The target is Metus_1115, a UPF0248 protein from Candidatus Verstraetearchaeota. Its sequence, possibly one domain of the protein, is: MTTIREMLNKIKWSGEGGLGGYGIVIIHRGAPGNRRVIRGEDVKDIAPRALICSEGGEEVVIPYHRVVALIRDGRVIWDRRIKE

The binding site spans several strands and the loops around them. Our first lead is this 94-residue minibinder: HNFALFNFKGKGGSSEEFLKEFLRVVKNASPSEANDLEAFLIVFYIEEGDEKIFREAMKESIKRNPHFLKAFEKIERPKAKKIFEEVLKELESQ

A model of the two together, with the target as the first chain:
């Protein structure tokens, strides 16, 4: 089973454009449905325990347990509930 | 721009608030944005299991923006695909 950190690293280092074009779905309490999407191009670093993102010039730290899914080109590429 | 429509506004984590914001953004979605919004709705359905909200989102998004018909035709997951087929029959009967 591939972790979200492993998946993101694989994408970042194996393809052109890195995480651009990917949507990272996270838990965000208070947002509609408690969910929001981080754009892949806003990820600055895939750190050991969290994503380091930049939104509006501010650093945002997203622990991996808050990541629910990864979307690209209208497809769910990875989801925490779907074990394969 | 991909994911620009995903800046959902409003307050509350309920499925109803999700539906409200989802439907607010679907009208002007391009084909590629509709595909991404469909994927986001699928994630919501997988995580929450709210079949009623999922059906309503599908029906209303198709009514507001025909691009969603093509987006939902791409559903591969059996349960979600069955729901789409039921929604499509309901819409065809109108």
């Amino acid at each position: 089973m591939t972790t979200i950190r492993e998946m993101l690293n694989k994408i970042k280092w194996s393809g052109e454009g890195g995480l651009g074009g990917y949507g990272i779905v996270i838990i965000h309490r208070g947002a509609p449905g408690n969910r929001r999407v981080i754009r892949g191009e806003d990820v600055k670093d895939i750190a050991p325990r969290a994503l380091i993102c930049s939104e509006g010039g501010e650093e945002v730290v997203i622990p991996y347990h808050r990541v629910v899914a990864l979307i690209r080109d209208g497809r769910v590429i990875w989801d925490r509930r779907i074990k394969e | 721009h991909n994911f620009a429509l995903f800046n959902f506004k409003g307050k509350g984590g309920s499925s109803e608030e999700f539906l409200k914001e989802f439907l607010r953004v679907v009208k002007n979605a391009s084909p590629s944005e509709a595909n991404d919004l469909e994927a986001f709705l699928i994630v919501f359905y997988i995580e929450e299991g709210d079949e009623k909200i999922f059906r309503e989102a599908m029906k209303e998004s198709i009514k507001r923006n025909p691009h969603f018909l093509k987006a939902f035709e791409k559903i591969e997951r059996p349960k979600a695909k069955k729901i789409f087929e039921e929604v499509l029959k309901e819409l065809e009967s109108q």

Its helix 2 lies across target V25, V37, I71 and V76, while helix 1 meets the loop at target P32. All structures and outcomes here are computed, not measured.

Is G10->Y with K74->Y harmful or helpful?

Result: Harmful, the prediction says. In helix 4, binder residue 74 goes from having no steady partner to resting against target P48 and R49, while binder residue 10 leaves target G30 and P32. The whole binder sits differently, and neither edit can be blamed alone.

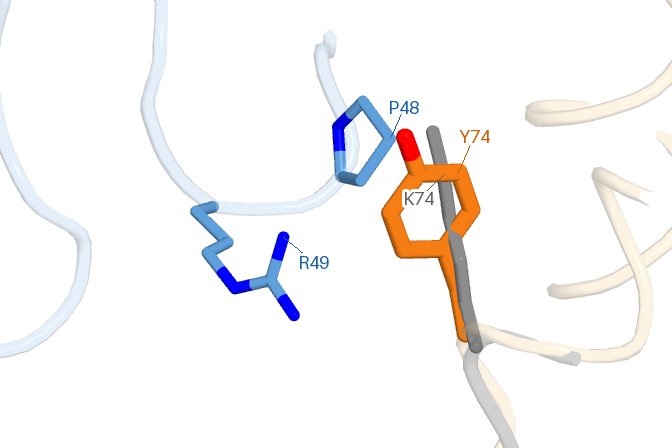
K74->Y near target P48 and R49, with the old binder laid onto the new pose (old side chain gray, new orange, target blue). Dashes in these pictures mark polar contacts in a single prediction; the text goes by what most predictions agree on, which may be fewer bonds.

Is binding preserved, improved or reduced following F18->I?

Result: Predicted binding is greatly reduced. Binder F18, in helix 1, covers target P32 and G33; with isoleucine, no reliable placement emerges. A flat ring probably fits this proline-glycine surface better than a branched chain.

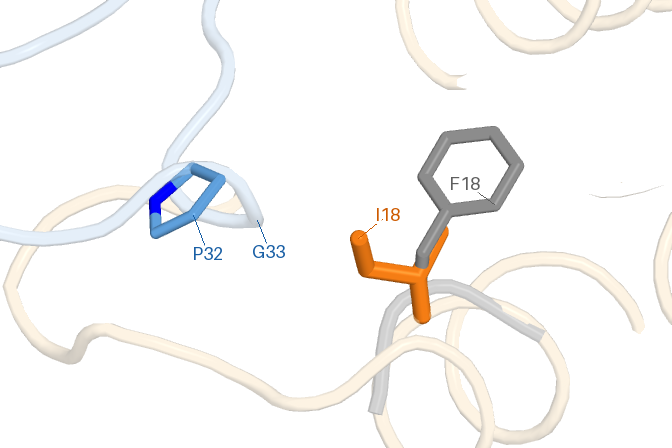
F18->I with target P32 and G33.

How would you characterise the effect of G13->L with E17->K?

Result: Very unfavourable: modelled binding suffers badly. Binder E17, in helix 1, leans on target P32, whereas lysine finds no steady partner, and the new loop leucine only grazes target G33. Binder F8 and F18 also lose target P32, suggesting that the grip around it is disturbed.

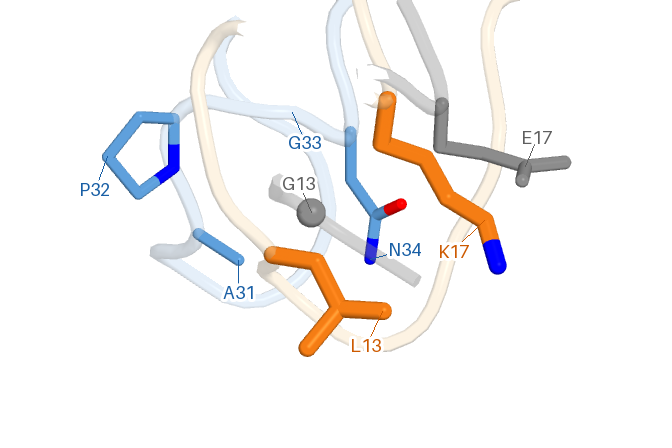
G13->L and E17->K with target A31, P32, G33 and N34.

Is the design with L5->P and R77->E a stronger binder?

Result: Yes, it is predicted to be stronger, and becomes the current lead. In the binder's opening loop, proline meets target R39 where leucine had no lasting contact. Binder loop residue 77 shifts from brushing target V76 to brushing target I82. Proline may steady its loop, and glutamate may suit this arginine-rich site, but their contributions cannot be separated.

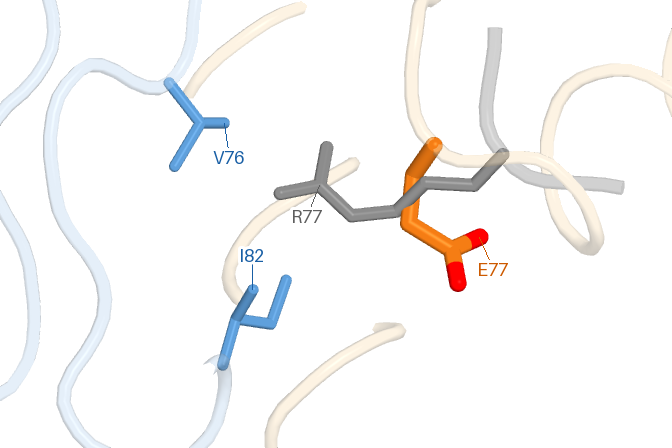
R77->E with target V76 and I82.

Does E77->L help or harm?

Result: It harms predicted binding. Either side chain only skims target I82, so the contacts offer little explanation. The negative charge may matter at longer range.

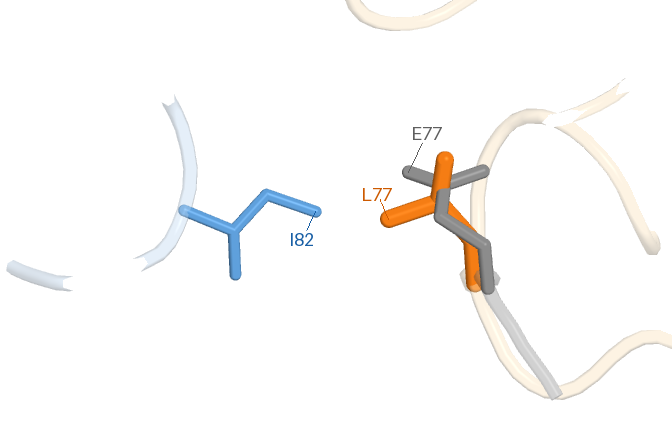
E77->L with target I82.

What happens to binding following D36->T and F44->V?

Result: It is expected to fall sharply. Both helix 2 residues are peripheral in the current lead, D36 near target I71 and D73, F44 near target G33 and R35. Yet the new design cannot be placed with confidence. Two beta-branched side chains may unsettle the helix.

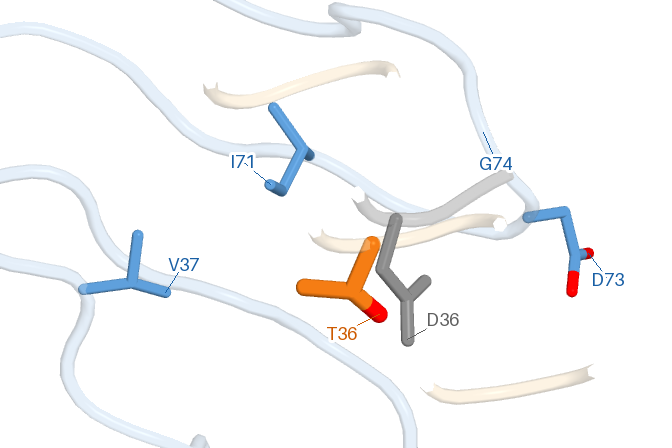
D36->T with target V37, I71, D73 and G74.

What is the effect of D36->T with E77->L?

Result: Strongly unfavourable to computed binding. Both positions stay at the fringe, while the binder's first three residues lose contacts with target D73, E41 and G21. Since E77->L alone costs less, threonine seems to add damage, perhaps by fitting poorly at this point in helix 2.

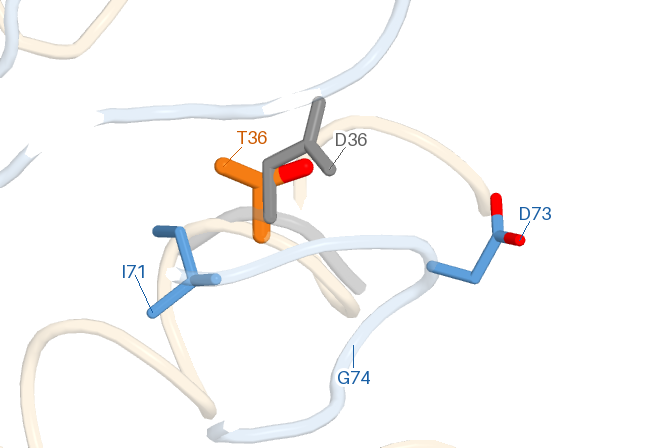
D36->T with target I71, D73 and G74.

Does E38->Q make a stronger binder?

Result: Yes, by prediction, and it joins the current lead. In helix 2, glutamate hardly reaches target G74, whereas glutamine hydrogen-bonds to its backbone. An amide can donate a hydrogen bond to a carbonyl and a carboxylate cannot, which plausibly explains the gain. Binder D36 also regains a bond to that backbone.

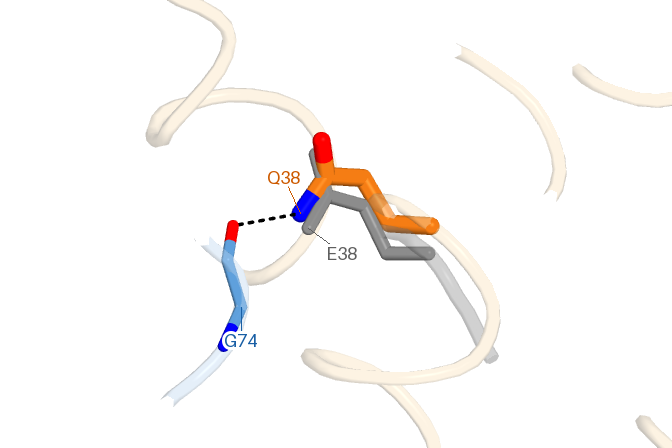
E38->Q with target G74.

Is E17->D with D36->L helpful or harmful?

Result: Harmful, as modelled. The shorter binder D17 slips from target P32, and binder residue 36 trades its hydrogen bond with target G74 for nonpolar contact with target I71. Either loss could be responsible.

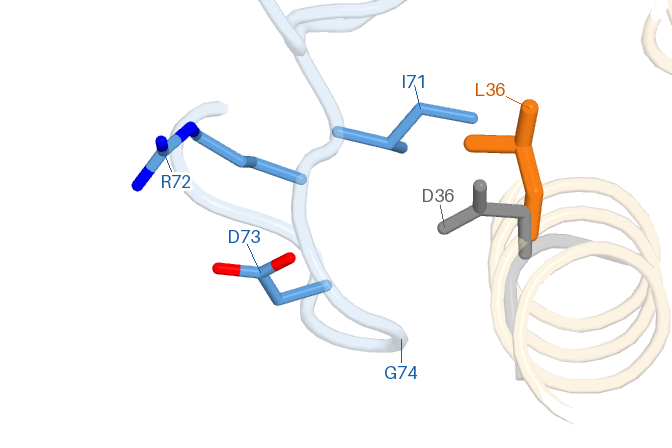
D36->L with target I71, R72, D73 and G74.

Does F40->D preserve, improve or reduce binding?

Result: It reduces predicted binding severely. Binder F40 reaches from helix 2 onto target V25, R35 and V37; with aspartate there is no dependable bound arrangement. Burying a small charged group against those valines is probably costly.

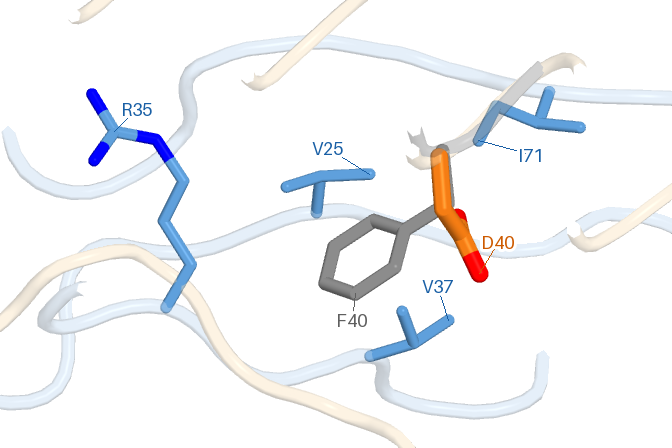
F40->D, laid onto the earlier design's pose, with target V25, R35, V37 and I71.

How would you describe the effect of D36->E with I46->V?

Result: Unfavourable: computed binding suffers. Binder E36 bonds to the backbone of target D73 and G74, but brings its charge close to that aspartate. Further along helix 2, valine keeps target R81 and loses target D79. Repulsion, shorter reach or both may outweigh the extra bonding.

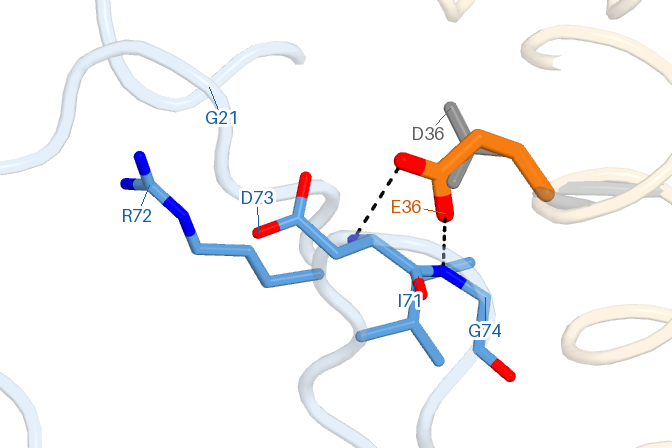
D36->E with target I71, D73 and G74.

Is the design with K9->E and I42->T a stronger binder?

Result: No, it is expected to bind about as well, and the current lead stays. Binder loop residue 9 gives up only a faint contact with target P32. In helix 2, threonine still rests on target V76, suggesting that a smaller side chain suffices.

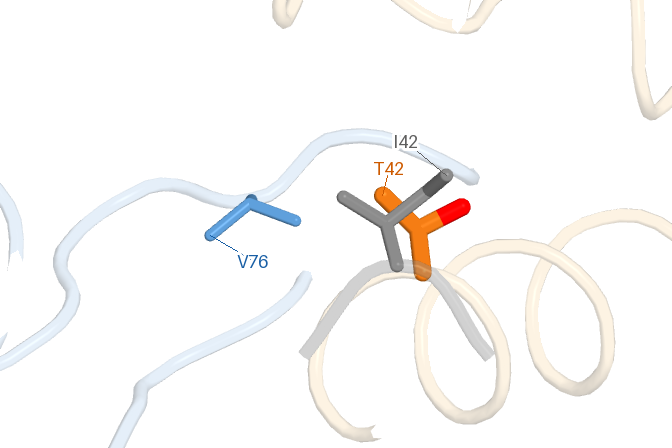
I42->T with target V76.

Do G13->S and E21->L together harm or help?

Result: They harm modelled binding. In helix 1, leucine meets target P32 as glutamate did, and the loop serine stays loosely beside target G33 and N34. These contacts do not explain the decline, though elsewhere binder P5 loses target R39.

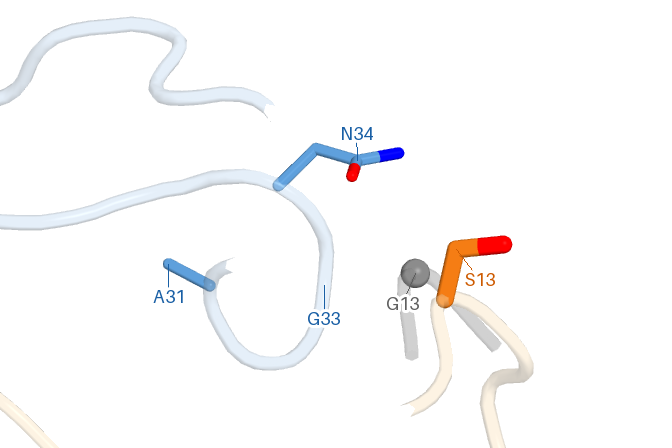
G13->S with target A31, G33 and N34.

Is binding preserved, improved or reduced following G12->S and H67->Y?

Result: Reduced, in the prediction. Binder G12 makes backbone hydrogen bonds with target G30 and G33, and serine loses them. Binder residue 67, in helix 4, has no steady target contact either way. Glycine may permit a loop shape that serine resists, although the tyrosine could contribute indirectly.

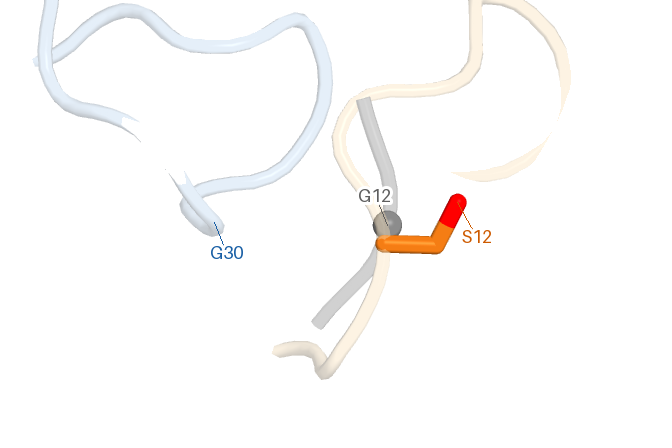
G12->S with target G30.

How does D36->T with E76->K affect binding?

Result: Very unfavourably, by computation. Threonine loses the hydrogen bond to target G74. Binder loop residue E76 forms a salt bridge with target R75, which lysine turns into a meeting of positive charges. Both changes plausibly hurt.

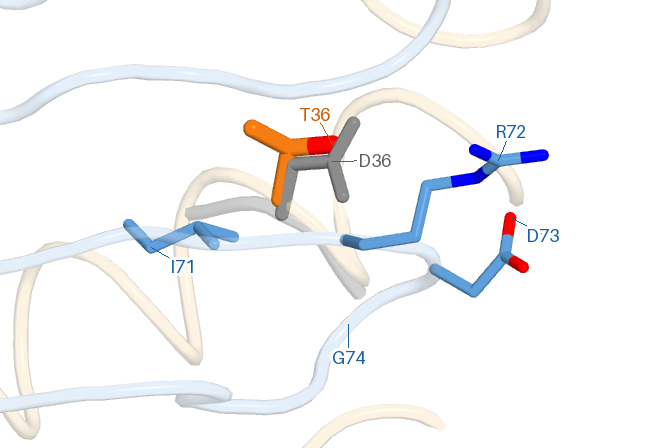
D36->T with target I71, R72, D73 and G74.

Do F40->Y and E47->D give a stronger binder?

Result: No, predicted binding is about the same, and neither edit is kept. Tyrosine still covers target V25 and V37 and adds a hydrogen bond to the backbone of target R35. Also in helix 2, the shorter aspartate keeps a salt bridge with target R35 but loses those with target R80 and R81. A gain may offset a loss, or both may be minor.

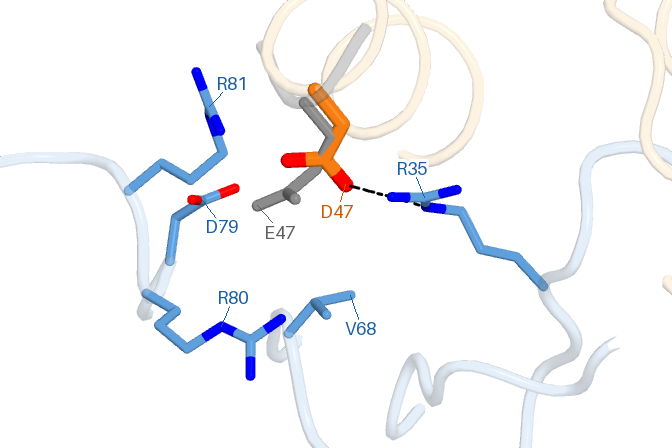
E47->D with target R35, V68, D79, R80 and R81.

Is F6->P with F44->H harmful or helpful?

Result: Helpful, according to the prediction, and both edits enter the current lead. In the opening loop, proline makes less contact with target V37 than phenylalanine did, and binder H44 only brushes target R35. The contacts do not account for the gain; a stiffer loop or less exposed nonpolar surface might.

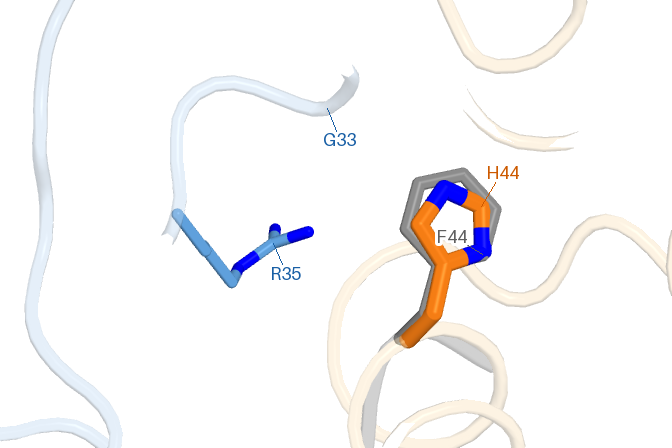
F44->H with target G33 and R35.

This design is the best overall, carrying L5->P, F6->P, E38->Q, F44->H and R77->E. It is predicted to be far better than the start, with a confidently modelled interface. Its sequence is: HNFAPPNFKGKGGSSEEFLKEFLRVVKNASPSEANDLQAFLIVHYIEEGDEKIFREAMKESIKRNPHFLKAFEKIEEPKAKKIFEEVLKELESQ

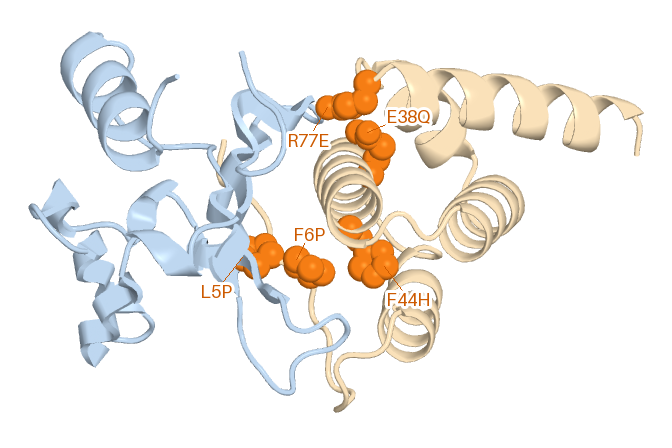
The final complex, with the target pale blue, the binder pale orange and side chains that differ from the start as orange spheres.

So what does this target want? The predictions favour an aromatic ring at binder position 40 over target V25 and V37, with nonpolar A39, V43 and I46 along the same helix. Around target P32, they favour binder F18, supported by F8, E17 and E21, with glycine at 12 for backbone bonding. At the edges, they favour an amide at binder 38 for the backbone of target G74, and acids at binder 47, 48 and 76 facing target R80, R81, R35 and R75.

They also favour keeping binder D36 and E77, and prolines at 5 and 6, though each proline is tested only alongside another edit. They disfavour a charge at binder 40, loss of the ring at 18, threonine at 36, and the combinations that put lysine at 17 or 76.